# A nanobody against Mediator subunit 11

The target is Mediator of RNA polymerase II transcription subunit 11.

Target sequence: MATYSLANERLRALEDIEREIGAILQNAGTVILELSKEKSNERLLDRQAAAFTASVQHVEAELSAQIRYLTQPPCAIMDSHSRKK

Starting nanobody, numbered sequentially: EVQLLESGGGLVQPGGSLRLSCAASGRTDSISRMGWFRQAPGKGREFVATIRWRFGTAYYGDSVKGRFTISRDNSKNTAYLQMNSLRAEDTAVYYCAAELLTTGPSGSTVLYEYWGQGTQVTVSS

A model of the two together, with the target as the first chain:
């Protein structure tokens, strides 16, 4: 019963990560095209650079969490090096 | 088209708190993420906090983690940024931004395609 719901949620998360990676690549293309213009829109470039950085960080964090869940042994979670305040 | 209206900026003393609001209107059913960015005088635009609209998952920049909280109200299409323990270095224009799901026929995709006009936050004694 619950197995369907958990698998479905994981699949949705992976699909969102994939979609976001695609959007990051398209954003990079848009920035490159804007930089090739005679008169580049500096405000657009500034906004898109900040957006690119934020999205890459989000994808890295979420993808790492998915990979760590699949490969991390339980005892590694108790490593004092990853302690929180 | 999505329109973003920011509010809640102002002058506050160090250690104080402010709450920013960003109300979205228009095609709000396509919003994927909403977020806050800031720009201090003479500096580039900096990521502050974002929230995934569907899941409610929040992400924070290192300089504000633990002090700022982003939240959302789907029924009002509004994102909030609660800023606590404000410091002088938090002085900036804060911009709300929204990213839509890329489902259109154009294929043109811009991360955080829609931006508000900005609201000034000044932290000064």
């Amino acid at each position: 019963m619950a197995t369907y719901s958990l698998a479905n949620e994981r699949l949705r998360a992976l699909e969102d990560i994939e979609r976001e990676i695609g959007a990051i690549l398209q954003n990079a293309g848009t920035v490159i095209l804007e930089l090739s213009k005679e008169k580049s829109n500096e405000r657009l470039l500034d906004r898109q650079a900040a957006a690119f950085t934020a999205s890459v960080q989000h994808v890295e964090a979420e993808l790492s969490a998915q990979i760590r869940y699949l490969t991390q042994p339980p005892c590694a979670i108790m490593d004092s090096h990853s302690r929180k305040k | 088209e999505v329109q973003l209206l920011e509010s809640g900026g102002g002058l506050v003393q160090p250690g104080g708190s402010l709450r920013l609001s960003c109300a979205a209107s228009g095609r709000t059913d396509s919003i994927s993420r909403m977020g806050w960015f800031r720009q201090a005088p003479g500096k580039g635009r900096e990521f502050v906090a974002t929230i995934r609209w569907r899941f409610g998952t929040a992400y924070y920049g290192d300089s504000v983690k633990g002090r700022f909280t982003i939240s959302r109200d789907n029924s009002k299409n509004t994102a909030y940024l609660q800023m606590n323990s404000l410091r002088a270095e938090d002085t900036a224009v804060y911009y709300c931004a929204a990213e839509l799901l890329t489902t259109g026929p154009s294929g043109s995709t811009v991360l955080y395609e829609y931006w508000g006009q900005g609201t000034q936050v000044t932290v000064s004694s």

All structures and outcomes here are computed predictions, not measurements.

## 1. Position 59

The first variant has asparagine in place of Tyr59, in the binder's CDR2. The starting design is the template, and because the model cannot place it reliably on the target, Tyr59 has no assignable contacts. The mutation is predicted to be neutral. The pose remains uncertain, and the tyrosine stays.

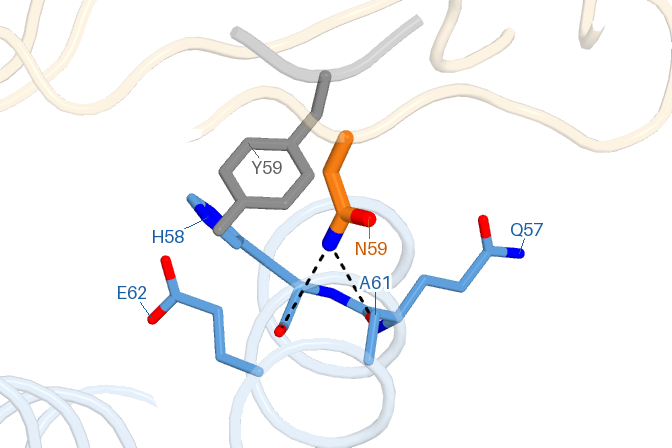
Asparagine (orange) in place of Tyr59 (gray), with target Gln57, His58, Ala61 and Glu62 (blue). The close-ups each come from a single predicted structure, whose polar contacts are dashed; the text follows the consensus of the predictions, so the two can differ.

## 2. Position 112

Threonine goes in place of Tyr112, a CDR3 residue with no known partners. Predicted affinity decreases. Neither design docks convincingly, so contacts cannot explain the loss.

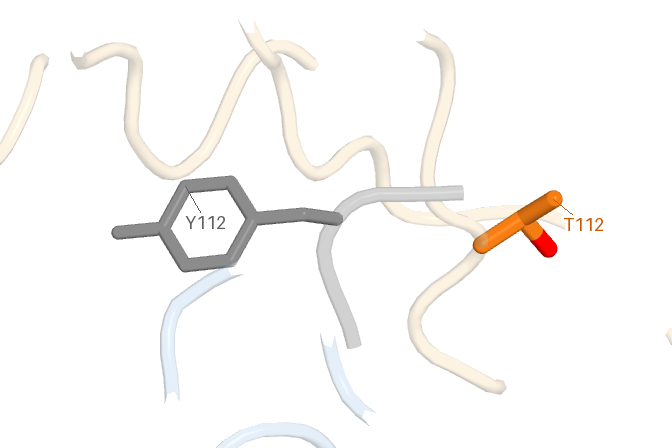
Threonine in place of Tyr112, old binder overlaid on the new pose, with no target residue near enough to draw.

## 3. Position 52

This variant carries threonine in place of Arg52 in CDR2, whose contacts are likewise undefined. It scores below the template. A positive charge is gone, but without a trustworthy pose its role is unclear.

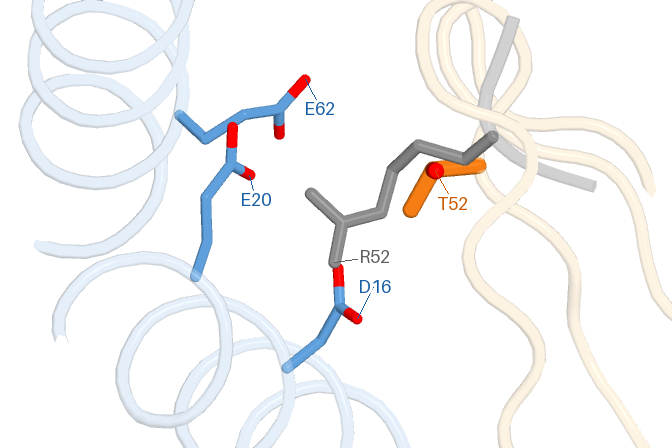
Threonine in place of Arg52, with target Asp16, Glu20 and Glu62.

## 4. Position 59

Isoleucine stands in place of Tyr59, which still has no settled partners. Predicted affinity is essentially unchanged. Like the polar asparagine, this branched hydrophobic residue leaves the pose unresolved.

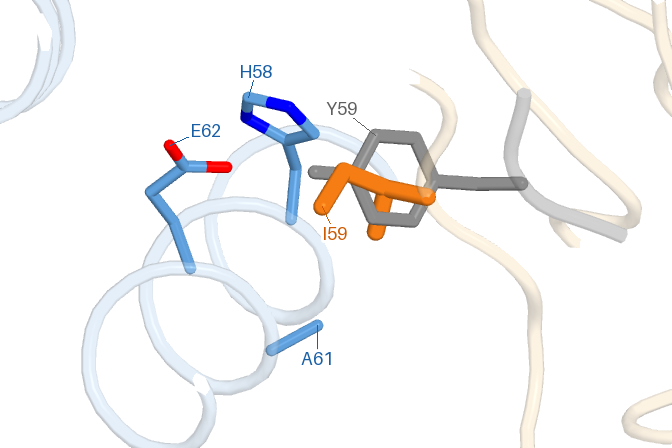
Isoleucine in place of Tyr59, with target His58, Ala61 and Glu62.

## 5. Positions 102 and 112

CDR3 receives serine in place of Thr102 and glutamate in place of Tyr112, neither original residue having defined contacts. The pair is computed to be unfavorable. No reliable pose emerges, and the cost cannot be assigned to either mutation.

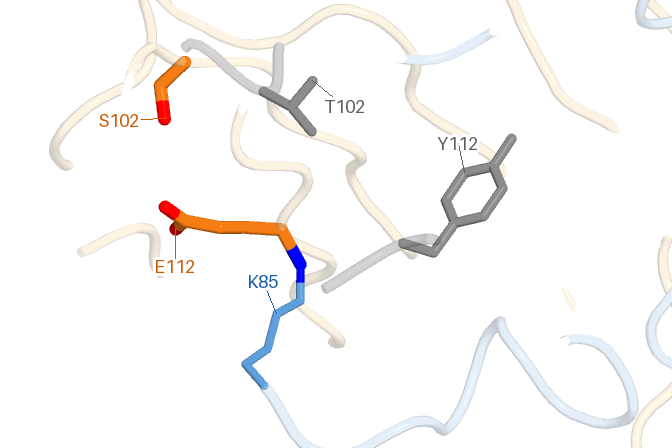
Serine in place of Thr102 and glutamate in place of Tyr112, old binder overlaid on the new pose, with target Lys85.

## 6. Positions 108 and 109

CDR3 receives tryptophan in place of Ser108 and proline in place of Thr109, again residues without defined contacts. Predicted affinity increases greatly, and this variant becomes the template.

The nanobody now has a confident pose. Trp108 lies against Arg19, Gly22 and Gln26 of a target helix. Pro109 rests on target Arg19 and Ala23, and its backbone hydrogen-bonds to Gln26. Glycine and alanine leave an open patch on the helix that a broad indole can plausibly cover, while proline may stiffen the loop in a matching shape. The mutations arrive together, so they share the credit.

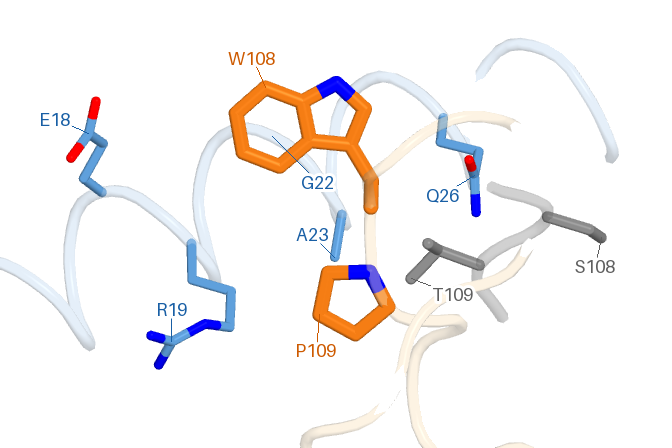
Tryptophan in place of Ser108 and proline in place of Thr109, old binder overlaid on the new pose, with target Glu18, Arg19, Gly22, Ala23 and Gln26.

## 7. Position 59

Phenylalanine goes in place of Tyr59, which now sits against target Gln57, His58 and Ala61. The modelled interface improves, and the mutation joins the template.

Phe59 keeps the same neighbors, and the backbone of binder Leu111 gains a hydrogen bond to target Gln48. Losing the hydroxyl may let the nanobody settle more closely, though the local contacts do not show why. Asparagine and isoleucine were tried before there was a stable pose, so they say little about this patch.

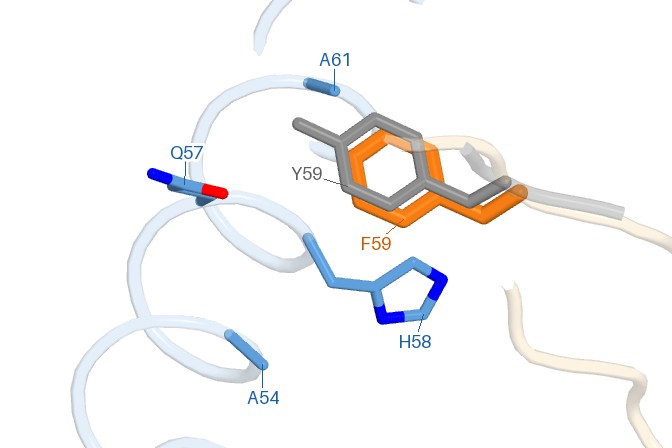
Phenylalanine in place of Tyr59, with target Ala54, Gln57, His58 and Ala61.

## 8. Position 29

The variant has phenylalanine in place of Asp29, a CDR1 residue with no persistent target contact. It scores level with the template, which keeps its aspartate. The ring also finds no partner, so the position probably lies outside the interface.

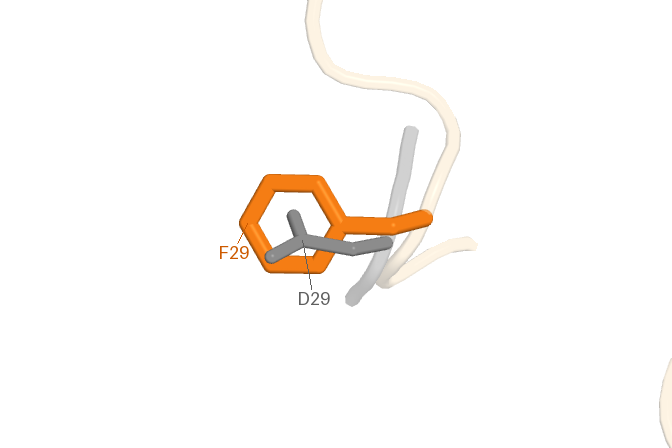
Phenylalanine in place of Asp29, with no target residue near enough to draw.

## 9. Position 109

Valine is put in place of Pro109, which touches target Arg19 and Ala23 and bonds through its backbone to Gln26. The mutation is predicted to be deleterious.

Val109 retains only Ala23. Next door, binder Trp108 loses its packing on target Arg19 and Gly22 and its own backbone bond to Gln26. Proline's ring thus appears to position the tryptophan as well as supply contact surface.

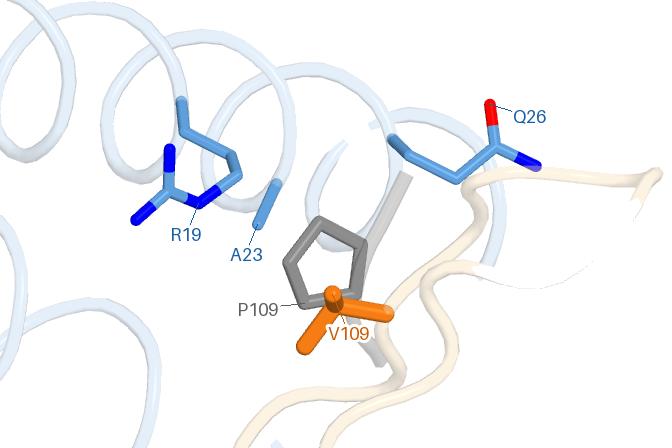
Valine in place of Pro109, with target Arg19, Ala23 and Gln26.

## 10. Position 109

Threonine, the starting residue, is tried in place of Pro109 and its contacts with target Arg19, Ala23 and Gln26. Predicted affinity decreases.

Thr109 touches only Ala23, and Trp108 suffers the same losses as with valine. This reversion shows that proline contributes in its own right. Since polar and nonpolar replacements behave alike, backbone restraint is the likelier explanation.

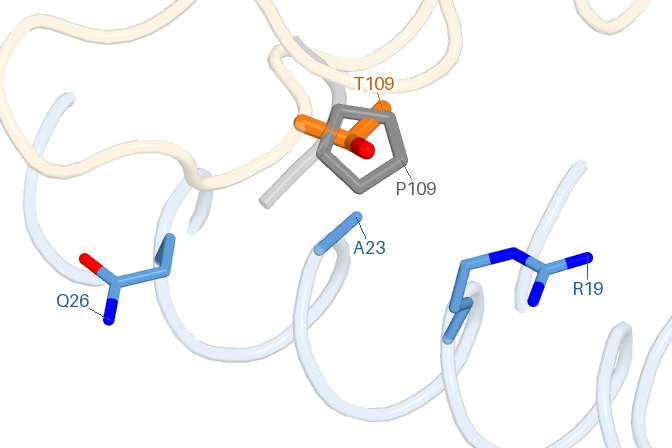
Threonine in place of Pro109, with target Arg19, Ala23 and Gln26.

## 11. Position 111

Tryptophan goes in place of Leu111 in CDR3. The leucine nestles among target Ala23, Ile24, Asn27, Ala51 and Ser55, with a backbone bond to Gln48. The modelled interface deteriorates sharply.

No dependable pose survives. Leucine seems to fill a snug groove between helical segments, where an indole would be too bulky.

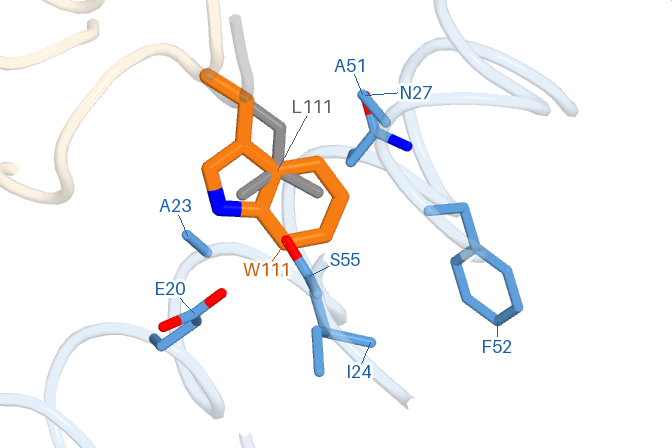
Tryptophan in place of Leu111, with target Glu20, Ala23, Ile24, Asn27, Ala51, Phe52 and Ser55.

## 12. Position 54

This variant has aspartate in place of Arg54, a CDR2 residue lying close to the similarly charged target Arg12. The mutation is computed to be favorable and is carried into the template.

Asp54 makes no lasting contact with the target. The gain therefore probably comes from relieving repulsion, as no new salt bridge appears.

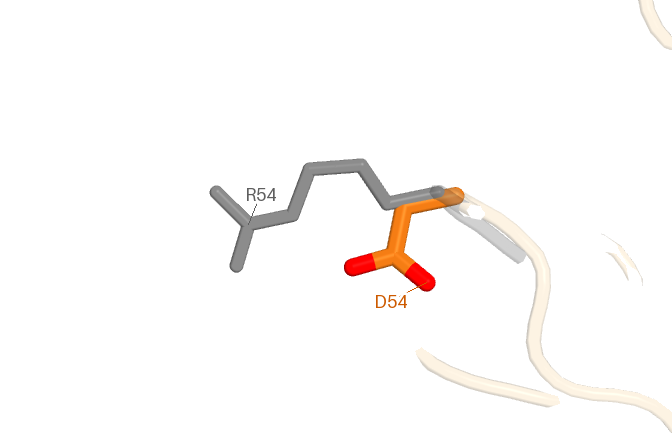
Aspartate in place of Arg54, with no target residue near enough to draw.

## 13. Position 107

Threonine stands in place of Gly107 in CDR3, whose backbone hydrogen-bonds to target Gln26. The variant scores far below the template.

The model can no longer place the nanobody with confidence. Glycine can adopt backbone angles that a branched residue resists, and the loop may need them here.

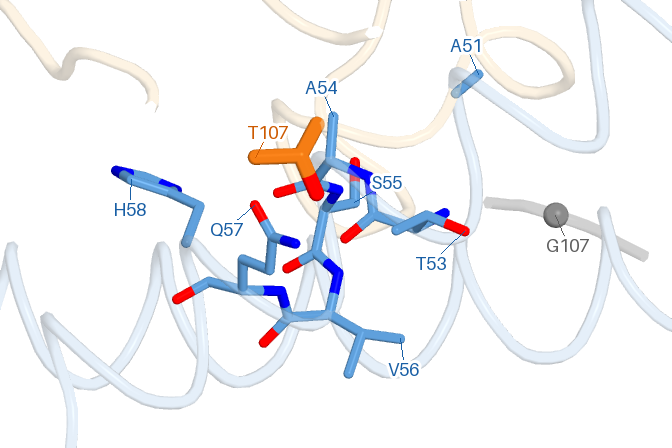
Threonine in place of Gly107, variant overlaid on the template's pose, with target residues Ala51 through His58.

## 14. Position 111

Tyrosine is put in place of Leu111, the occupant of the groove lined by target Ala23, Ile24, Asn27, Ala51 and Ser55. Predicted affinity decreases steeply.

As with tryptophan, the pose becomes uncertain. Both results suggest that the groove cannot accommodate a large, rigid aromatic side chain.

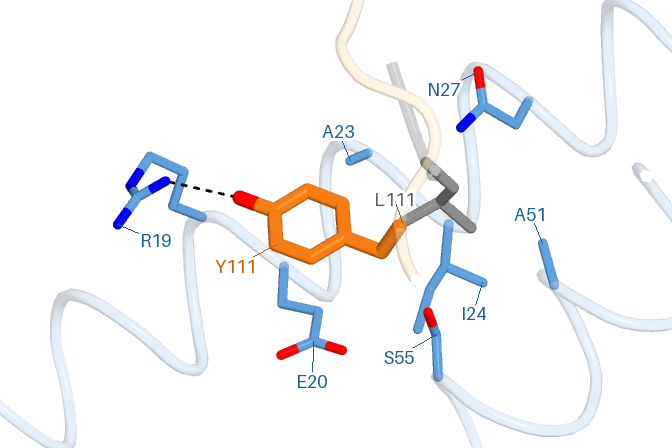
Tyrosine in place of Leu111, with target Arg19, Glu20, Ala23, Ile24, Asn27, Ala51 and Ser55.

## 15. Position 52

Threonine goes in place of Arg52, which in this template forms a salt bridge with target Asp16. The mutation is predicted to be strongly deleterious.

The docking loses its definition. Threonine has neither the reach nor the charge to pair with Asp16, which may also account for its smaller cost in the starting design. Arginine evidently suits position 52, facing an acid, better than position 54, near a base.

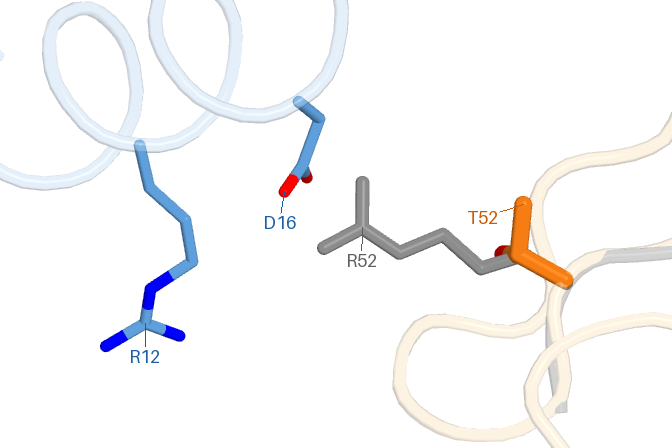
Threonine in place of Arg52, variant overlaid on the template's pose, with target Arg12 and Asp16.

## 16. Positions 33 and 59

The variant combines serine in place of Arg33 with leucine in place of Phe59. Arg33, in CDR1, forms a salt bridge with target Glu20 and a hydrogen bond to Ser55, while Phe59 lies on target Gln57, His58 and Ala61. Together the mutations are computed to be highly unfavorable.

Ser33 has no stable partner, and Leu59 no longer reaches Ala61. Binder Arg52 switches from target Asp16 to Glu20 and touches His58, and binder Phe47 meets target Gln57. In CDR3, Ser106 loses its bond to target Gln26, and Trp108 leaves Ala23. The vacated Glu20 may draw Arg52 away, but the two mutations' effects cannot be separated.

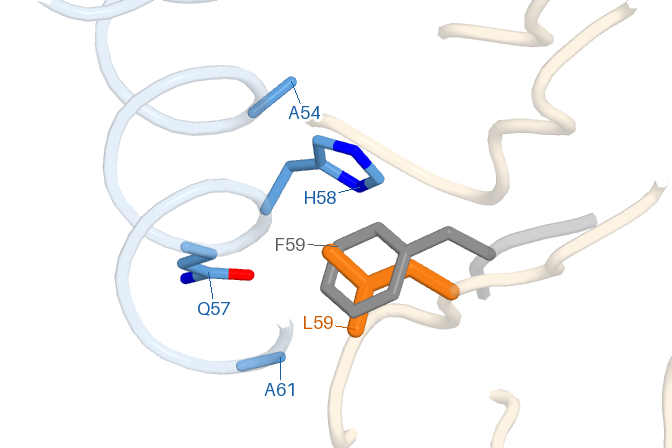
Leucine in place of Phe59, with target Ala54, Gln57, His58 and Ala61.

## 17. Position 107

Proline is tried in place of Gly107, with its backbone bond to target Gln26. The modelled interface deteriorates.

Pro107 only grazes target Arg19. Binder Ser106 loses both its hydrogen bond and its packing with target Gln26, and Pro109 loses Arg19. Proline has no amide hydrogen and, like threonine, restricts the backbone, so the loop probably depends on glycine's freedom here.

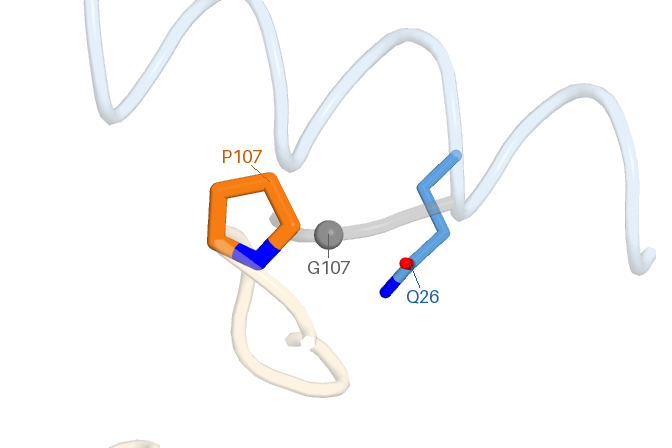
Proline in place of Gly107, with target Gln26.

## What the target asks of a binder

The best design is variant 12, which scores far above the start and has a confidently modelled interface. It carries Asp54, Phe59, Trp108 and Pro109.

Final sequence: EVQLLESGGGLVQPGGSLRLSCAASGRTDSISRMGWFRQAPGKGREFVATIRWDFGTAFYGDSVKGRFTISRDNSKNTAYLQMNSLRAEDTAVYYCAAELLTTGPSGWPVLYEYWGQGTQVTVSS

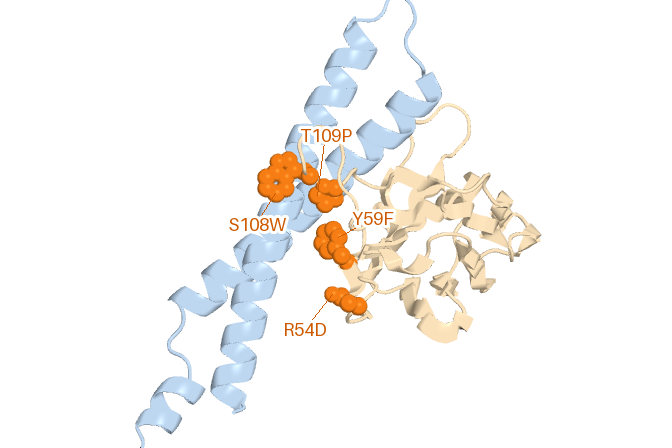
The final complex, with the target pale blue, the binder pale orange and the mutated side chains as orange spheres.

The predictions favor a CDR3 shaped to the target helix from Arg19 to Asn27. That means a flexible glycine at binder position 107, a broad tryptophan at 108 and a rigid proline at 109, with the backbone of residues 106 to 109 hydrogen-bonding to target Gln26. Leucine at 111 fits the adjoining groove, and Tyr112 rests on target Ala51.

Outside CDR3, they favor Arg52 opposite target Asp16 and phenylalanine at 59 against target Gln57, His58 and Ala61. Binder Arg33 pairs with target Glu20 and appears worth keeping, though it was never changed alone. The binder's framework residues Phe37, Phe47 and Trp115 add packing that these variants leave untested.

The features predicted to weaken binding are large aromatics at 111, replacements for Gly107 or Pro109, loss of the arginine at 52, and a positive charge at 54, near target Arg12.